A phenylalanine on a helix, surrounded by other hydrophobic side chains and flanked by acidic ones, marked the site on the target, an archaeal protein adenylyltransferase. The binder was a nanobody, and both chains are numbered sequentially.

Target sequence: MSTLEDLDKSKIINLLKTNKDKLKKYYVKQIGIFGSFSRGESTSKSDIDLLIEFEDGKKDYDNYIEVIFFLEKILQRDVDVVTFEALSPYMKSKIIEETHFEKF

Starting nanobody, the first reference: QVQLQESGGGLVQAGGSLRLSCAASGSISGILPMGWYRQAPGKEREFVAAIYRSGNLKYRDSVKGRFTISRDNAKNTVYLQMNSLKPEDTAVYYCAAGSETGGRYRRYWGQGTQVTVSS

The two are predicted to dock like this:
Amino acid sequence: MSTLEDLDKSKIINLLKTNKDKLKKYYVKQIGIFGSFSRGESTSKSDIDLLIEFEDGKKDYDNYIEVIFFLEKILQRDVDVVTFEALSPYMKSKIIEETHFEKF
Amino acid sequence: QVQLQESGGGLVQAGGSLRLSCAASGSISGILPMGWYRQAPGKEREFVAAIYRSGNLKYRDSVKGRFTISRDNAKNTVYLQMNSLKPEDTAVYYCAAGSETGGRYRRYWGQGTQVTVSS
């Protein structure tokens, strides 16, 4: 319980950077961190809100699910994932305003 | 929107077997990889097994060959057959499901069922 108890935005960013090569193999173009972790409002019970963009034409169901399982494994937390293509215009502007992006 | 109910836990001697069940109800459209996690006292929750919608299976290395995950699509139920049980398998077992709708993936959890393996 104690090793990831103090998870914050900086630690998430570092874990994503450390696993960059694996994420590239899954055709992940970038990952955005939004929600409570981006706003500094996270708790020990908070899910990690992630926005994922895949390389054009490279998303499929098995790859998408494998990326989610991989992220949950390295972050040791449930993730709440939205793809960039699924954002409504309203939510896109609202989410992007608060999102930190890591590109691969 | 998705409710998960586990059953089948209990007390069993080492070397024995148990079969866990997890029934899903509610808004079950979309992709539903379903699976099992477990948590022993004082330890982090850990992955045990999952079955993808495609039928592909995934197991934690320590249970591979002893545990089998399966699915009854007609009942929206997933099973974990646990054979050759060891005291180290003692934990609360949680059913988990993923649901993807409109590009949004969310995780749902059951209440847990206790498995106790005595020597």
């Amino acid at each position: 319980m104690s090793t990831l108890e103090d998870l914050d935005k900086s630690k998430i960013i570092n874990l994503l950077k450390t696993n960059k090569d694996k994420l590239k193999k899954y055709y992940v173009k970038q990952i955005g961190i939004f929600g409570s972790f981006s706003r500094g409002e996270s708790t020990s019970k908070s899910d990690i809100d992630l926005l994922i963009e895949f390389e054009d034409g490279k998303k499929d169901y098995d790859n998408y699910i494998e990326v989610i399982f991989f992220l949950e494994k390295i972050l040791q937390r449930d993730v709440d994932v939205v793809t960039f293509e699924a954002l409504s215009p309203y939510m896109k502007s609202k989410i992007i305003e608060e999102t930190h992006f890591e590109k691969f | 929107q998705v409710q998960l109910q586990e059953s089948g836990g209990g007390l069993v001697q080492a070397g024995g077997s148990l079969r866990l069940s997890c029934a899903a109800s509610g808004s079950i459209s979309g992709i539903l990889p379903m699976g099992w996690y477990r948590q022993a006292p004082g330890k982090e929750r850990e992955f045990v097994a999952a079955i993808y919608r495609s039928g592909n299976l995934k197991y934690r290395d320590s249970v591979k060959g002893r545990f089998t995950i399966s699915r009854d699509n007609a009942k929206n139920t997933v099973y974990l057959q646990m054979n050759s049980l060891k005291p180290e398998d003692t934990a609360v077992y949680y059913c988990a499901a993923g649901s993807e709708t409109g590009g949004r993936y969310r995780r749902y959890w059951g209440q847990g069922t206790q498995v106790t393996v005595s020597s």

Every structure and binding effect here came from computation, not experiment. Each mutant was made from the reference, the best design so far, and compared with it. Replacements, all in the binder, were carried forward only where stated.

## Mutant 1

Gly102 to Ser, Gly103 to Pro and Tyr105 to Phe altered CDR3. Gly102 had grazed target Ala86, the Gly103 backbone had hydrogen-bonded to target Tyr64 and Thr83, and Tyr105 had rested against target Tyr64, Ile65 and Ile68.

Predicted binding strength was lower than for the reference. No reliable complex emerged; proline, rigid and lacking an amide hydrogen, may have disturbed the backbone bonds.

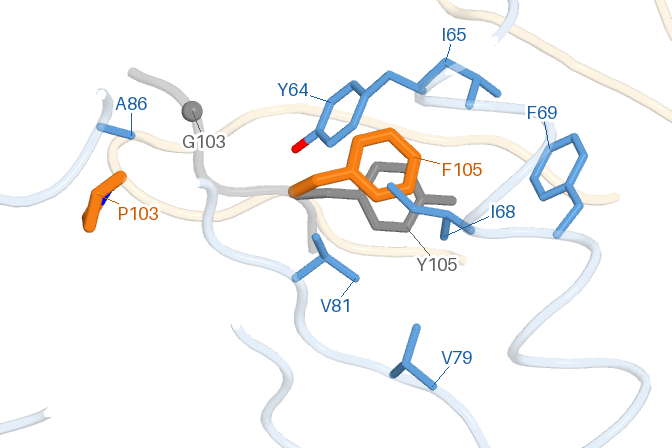
Tyr105 to Phe and Gly103 to Pro, old side chains gray and new orange, with target residues including Tyr64, Ile68 and Val81 in blue. The close-ups each come from a single predicted structure, whose polar contacts are dashed; the text follows the consensus of the predictions, so the two can differ.

## Mutant 2

Tyr52 to Ala in CDR2 accompanied Gly102 to Asn and Gly103 to Ala. Tyr52 had covered target Ile65, Glu66 and Phe69, hydrogen-bonding to the glutamate.

Modelling pointed to impaired binding. The binder's placement was uncertain, and either the missing ring or a less flexible CDR3 could have been responsible.

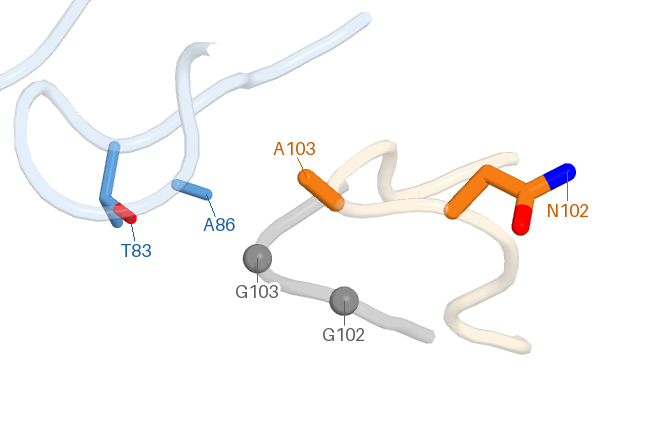
Gly103 to Ala and Gly102 to Asn, overlaid on the reference pose near target Thr83 and Ala86.

## Mutant 3

Pro33 to Val changed a CDR1 residue lying against target Ile65 and Phe69.

This replacement was predicted to help binding greatly, and the mutant became the reference. Valine kept both partners, while binder Leu32 gained contact with target Tyr64, and binder Phe47 and Lys58 with target Phe69. Removing proline's constraint probably let the neighbouring side chains settle onto the helix.

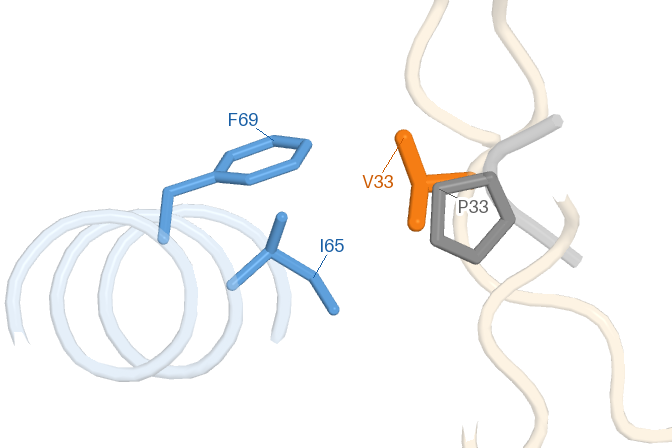
Pro33 to Val beside target Ile65 and Phe69.

## Mutant 4

Val33 to Ile enlarged the same side chain facing target Ile65 and Phe69.

The binder was now expected to bind less tightly. Isoleucine kept these contacts, but binder Phe47 and Ala50 left target Phe69, and binder Tyr52 lost its packing against target Glu66. Extra bulk on a stiff, branched side chain may have displaced them.

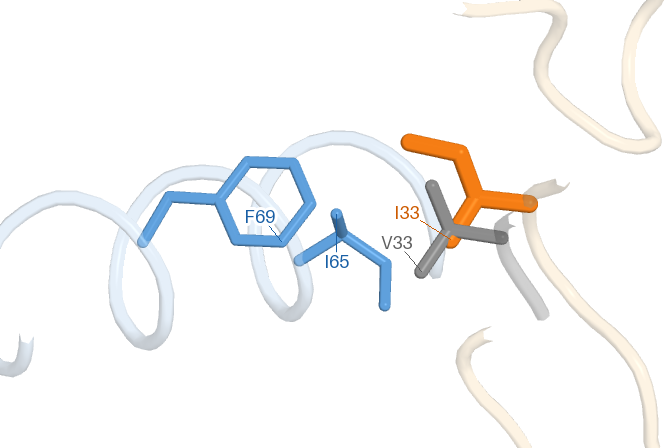
Val33 to Ile beside target Ile65 and Phe69.

## Mutant 5

Ser54 to Asp replaced a CDR2 residue hydrogen-bonded to target Asp62.

Calculations indicated that this disfavored complex formation. The aspartate touched target Tyr61 but sat close to target Asp62, suggesting that repulsion had replaced the hydrogen bond.

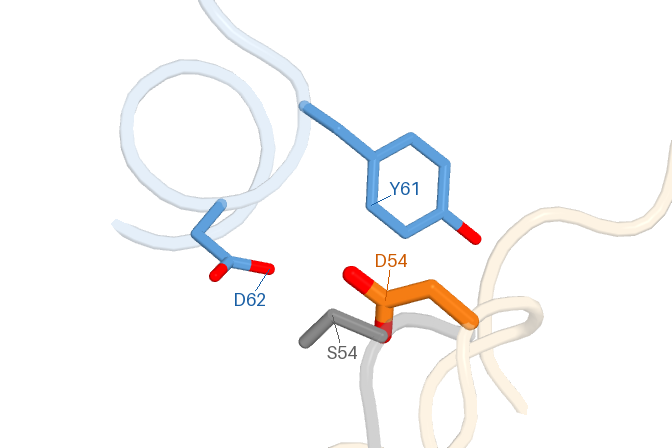
Ser54 to Asp with target Tyr61 and Asp62.

## Mutant 6

Ser54 to Lys came with Gly103 to Asn and Arg104 to Lys. Ser54 had bonded to target Asp62, Gly103 had skimmed the target strand, and Arg104 had formed salt bridges with target Asp49 and Asp80.

All told, the mutant was predicted to bind far more weakly. Lys54 paired with target Asp62 and the Asn103 backbone with target Thr83, but Lys104 made neither of arginine's salt bridges. Binder Tyr52 and Asn56 also lost target Asp62, and the losses presumably outweighed the gains.

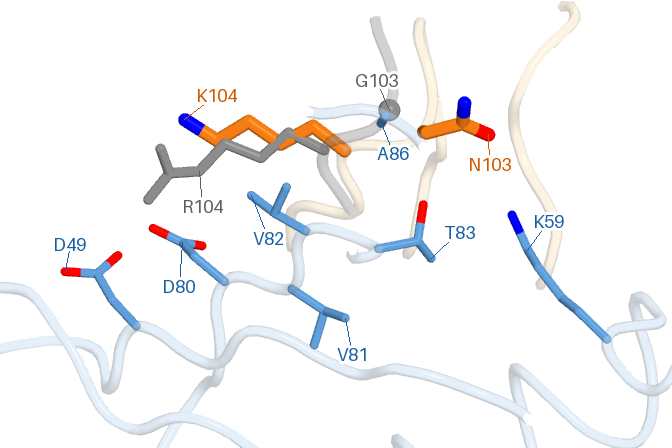
Gly103 to Asn and Arg104 to Lys near target Asp49, Asp80 and Thr83.

## Mutant 7

Arg104 to Lys, Tyr105 to Met and Arg106 to Lys changed consecutive CDR3 residues. Both arginines had contacted target Asp80, and the tyrosine target Ile65 and Ile68.

Computed binding strength fell far below the reference. Without a dependable structure, contacts could not explain the drop.

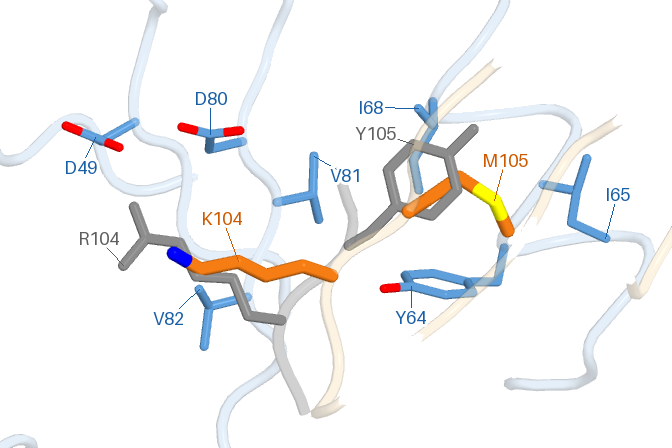
Tyr105 to Met and Arg104 to Lys near target Asp49, Ile68 and Asp80.

## Mutant 8

Arg106 to Lys was tried alone, where arginine had leaned on target Asp80.

Modelling showed essentially unaltered binding. Lysine only brushed that aspartate, so the contact seemed dispensable.

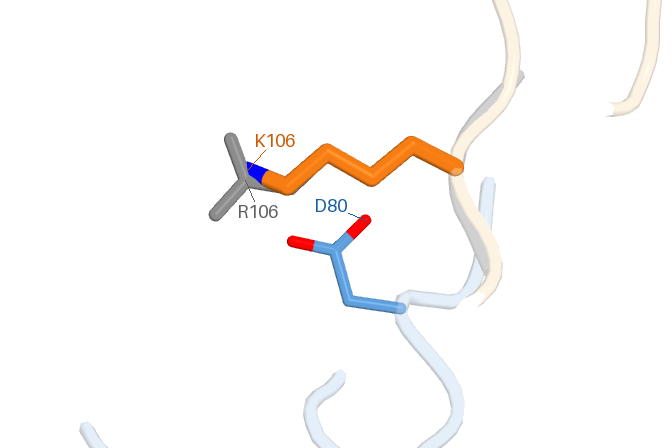
Arg106 to Lys beside target Asp80.

## Mutant 9

Ile28 to Thr changed a CDR1 residue without lasting target contact.

The replacement appeared neutral for predicted binding. Threonine was likewise unengaged, and binder Arg104 lost its salt bridge to target Asp80 at no evident cost.

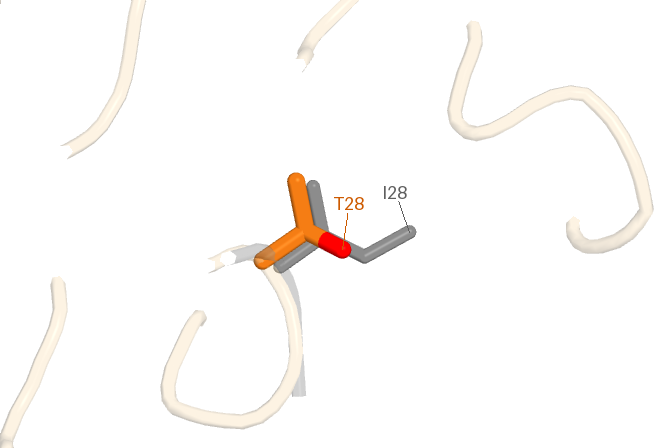
Ile28 to Thr, with no target residue near enough to draw.

## Mutant 10

Tyr105 to Trp enlarged the ring against target Ile65 and Ile68, at a position backbone-paired with target Val81.

The binder was expected to bind about as tightly as the reference. Tryptophan retained the backbone bond and lay against target Tyr64, Ile68 and Val81. That packing may have offset losses elsewhere, including binder Glu100's hydrogen bond to target Tyr64.

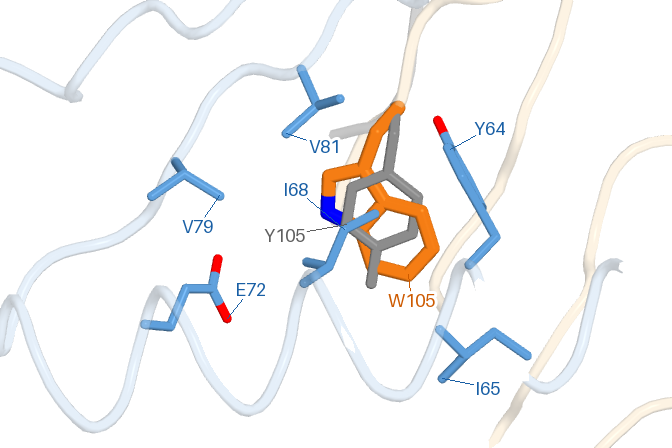
Tyr105 to Trp among target Tyr64, Ile68 and Val81.

## Mutant 11

Val33 to Met put a longer, unbranched chain where valine had met target Ile65 and Phe69.

Calculations indicated little effect on complex formation. Methionine kept only target Ile65, but binder Tyr37 reached target Phe69, and binder Tyr105 reached target Tyr61 and Tyr64. Its flexibility perhaps allowed compensation that isoleucine could not.

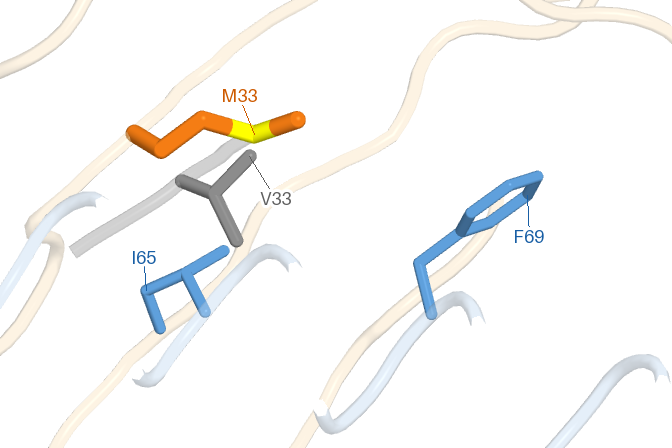
Val33 to Met with target Ile65 and Phe69.

## Mutant 12

Tyr52 to Trp, Ser54 to Val and Tyr105 to Val changed residues that had lined the target helix from Asp62 to Phe69.

Overall, the mutant was predicted to bind much more weakly. No convincing arrangement was found; losing the serine hydroxyl or the CDR3 ring may have contributed.

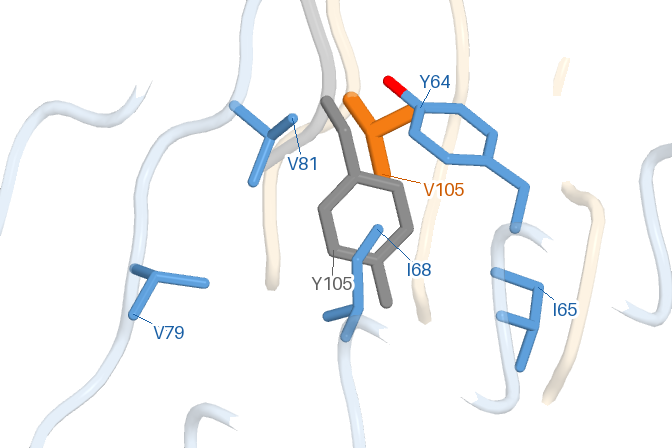
Tyr105 to Val, overlaid on the reference pose near target Ile65, Ile68 and Val81.

## Mutant 13

Leu32 to Trp joined Tyr105 to Leu and Arg107 to Trp. Leu32 had touched target Tyr61, Tyr64 and Ile65, Tyr105 the same helix, and Arg107 had formed a salt bridge with target Glu72.

Predicted binding strength was far lower than for the reference. The complex could not be modelled confidently, leaving the individual effects unresolved.

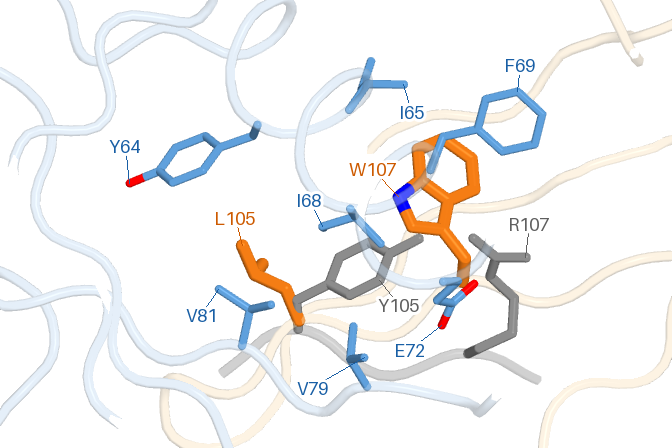
Tyr105 to Leu and Arg107 to Trp near target Ile68, Phe69 and Glu72.

## Mutant 14

Arg106 to Tyr removed a positive charge lying against target Asp80.

Modelled binding was about unchanged. Tyrosine found no steady partner, again suggesting that this side chain contributed little.

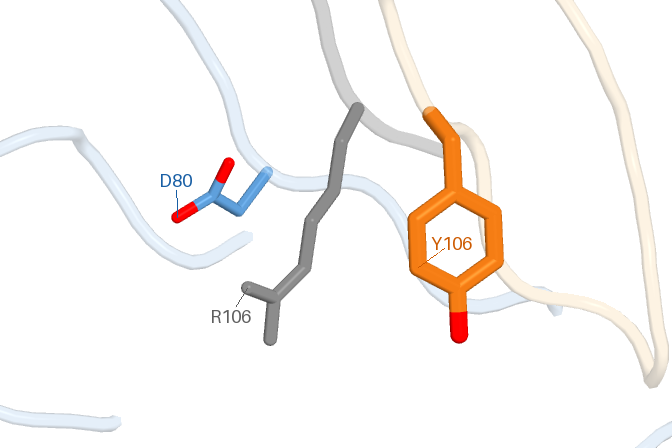
Arg106 to Tyr with target Asp80.

## Mutant 15

Tyr52 to Leu, Gly103 to Lys and Arg106 to Tyr were combined. Tyr52 had spanned target Asp62, Ile65, Glu66 and Phe69, while the other two had bordered the target strand.

The set was predicted to hurt binding severely. Leucine missed target Glu66 and Phe69, Lys103 approached target Lys59, and binder Arg104 lost its salt bridges. Poorer helix coverage and charge repulsion were both plausible causes.

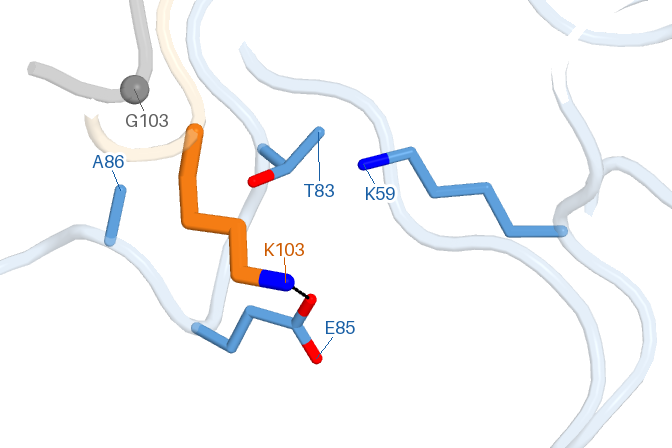
Gly103 to Lys near target Lys59, Thr83, Glu85 and Ala86.

## Mutant 16

Tyr52 to Phe came with Gly102 to Ser and Arg106 to Lys. Tyr52 had hydrogen-bonded to target Glu66, Gly102 had grazed target Ala86, and Arg106 had touched target Asp80.

This binder was expected to bind more tightly, and it became the reference with all three replacements. Phenylalanine kept the helix packing without the hydrogen bond, while Ser102 and Lys106 hardly engaged the target. Arg106 to Lys alone had been neutral, pointing toward the other two, but the contacts did not explain the gain.

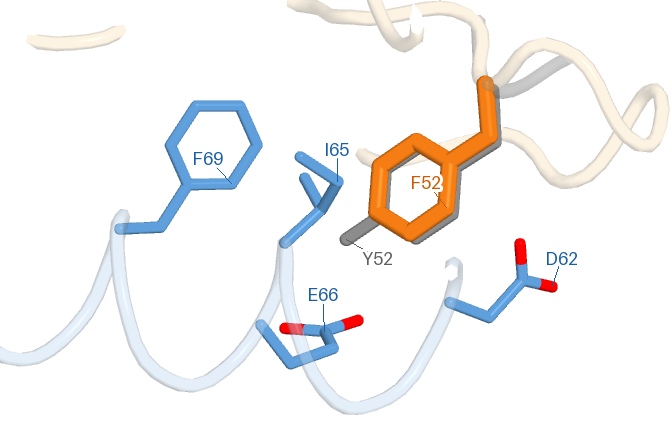
Tyr52 to Phe against target Asp62, Ile65, Glu66 and Phe69.

## Mutant 17

Glu100 to Lys, Tyr105 to Val and Arg107 to Thr altered CDR3. Glu100 had paired with target Lys59, Arg107 with target Glu72, and Tyr105 had covered target Tyr64, Ile65 and Ile68.

Calculations indicated that complex formation was strongly disfavored. No trustworthy placement resulted, plausibly because the charge pairs and the ring disappeared together.

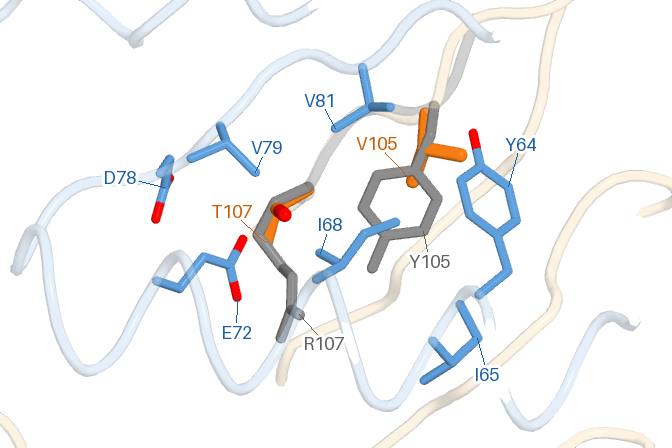
Tyr105 to Val and Arg107 to Thr, overlaid on the reference pose near target Ile68, Glu72 and Asp78.

## Mutant 18

Val33 to Ile accompanied Lys58 to Arg and Arg104 to Ser. Val33 and Lys58 had shared target Phe69, with Lys58 also bridging to target Glu66 and Arg104 to target Asp49.

Altogether, predicted binding was far weaker. Arg58 kept its salt bridge but left target Phe69, as did binder Ala50 and Phe52, and Ser104 lost target Asp49. These losses may have compounded the earlier isoleucine penalty.

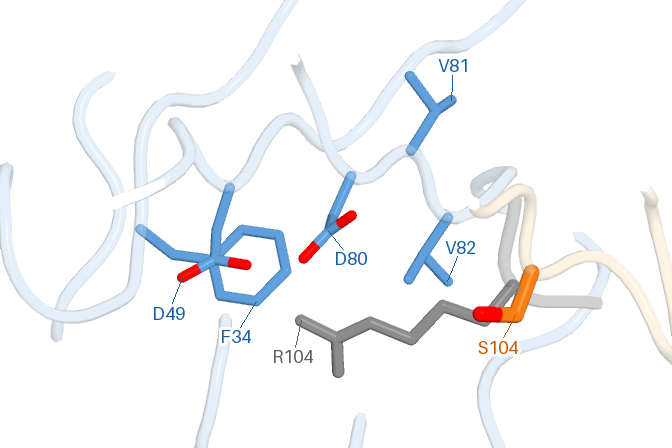
Arg104 to Ser near target Asp49, Asp80 and Val82.

## Mutant 19

Arg107 to Trp alone replaced the partner of target Glu72, which had also touched target Phe69 and Asp78.

Computed binding strength was far below the reference. Although the bound geometry was uncertain, this single replacement suggested that a bulky, neutral ring could not substitute for a cation beside acidic residues.

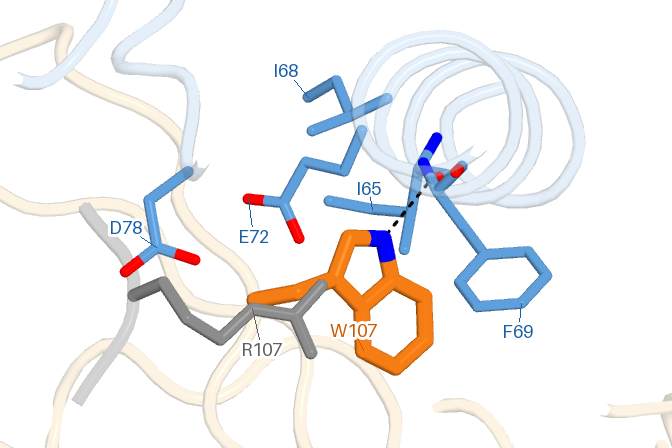
Arg107 to Trp near target Phe69, Glu72 and Asp78.

## What the predictions favored

Mutant 16 was the best design, carrying Pro33 to Val, Tyr52 to Phe, Gly102 to Ser and Arg106 to Lys. It was predicted to bind far better than the start, with moderate confidence in its interface.

Final sequence: QVQLQESGGGLVQAGGSLRLSCAASGSISGILVMGWYRQAPGKEREFVAAIFRSGNLKYRDSVKGRFTISRDNAKNTVYLQMNSLKPEDTAVYYCAAGSETSGRYKRYWGQGTQVTVSS

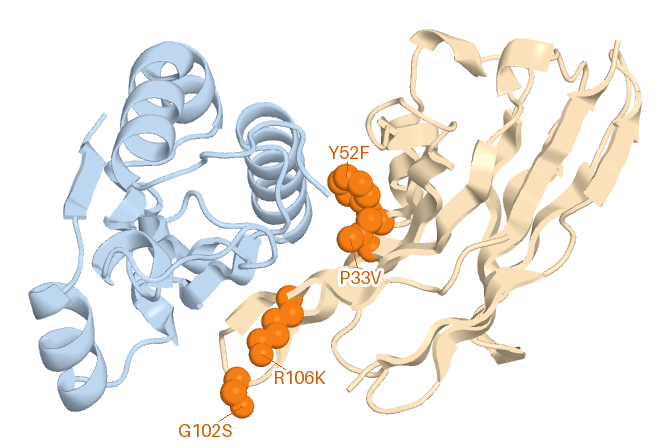
The final complex, target pale blue and binder pale orange, with side chains differing from the start as orange spheres.

The predictions favored hydrophobic coverage of target Tyr64, Ile65, Ile68 and Phe69 by binder Leu32, a compact Val33, and aromatic rings at 52 and 105, with the latter's backbone paired to target Val81. Every mutant lacking either ring fared worse, though each carried other replacements too.

Around that patch they favored complementary charges: binder Lys58, Glu100, Arg104 and Arg107 opposite target Glu66, Lys59, Asp49 and Glu72, respectively, plus binder Ser54 hydrogen-bonded to target Asp62. Binder positions 28 and 106 tolerated the replacements tried. The clearest things to avoid in the binder were proline or isoleucine at 33, a negative charge at 54, and tryptophan in place of Arg107.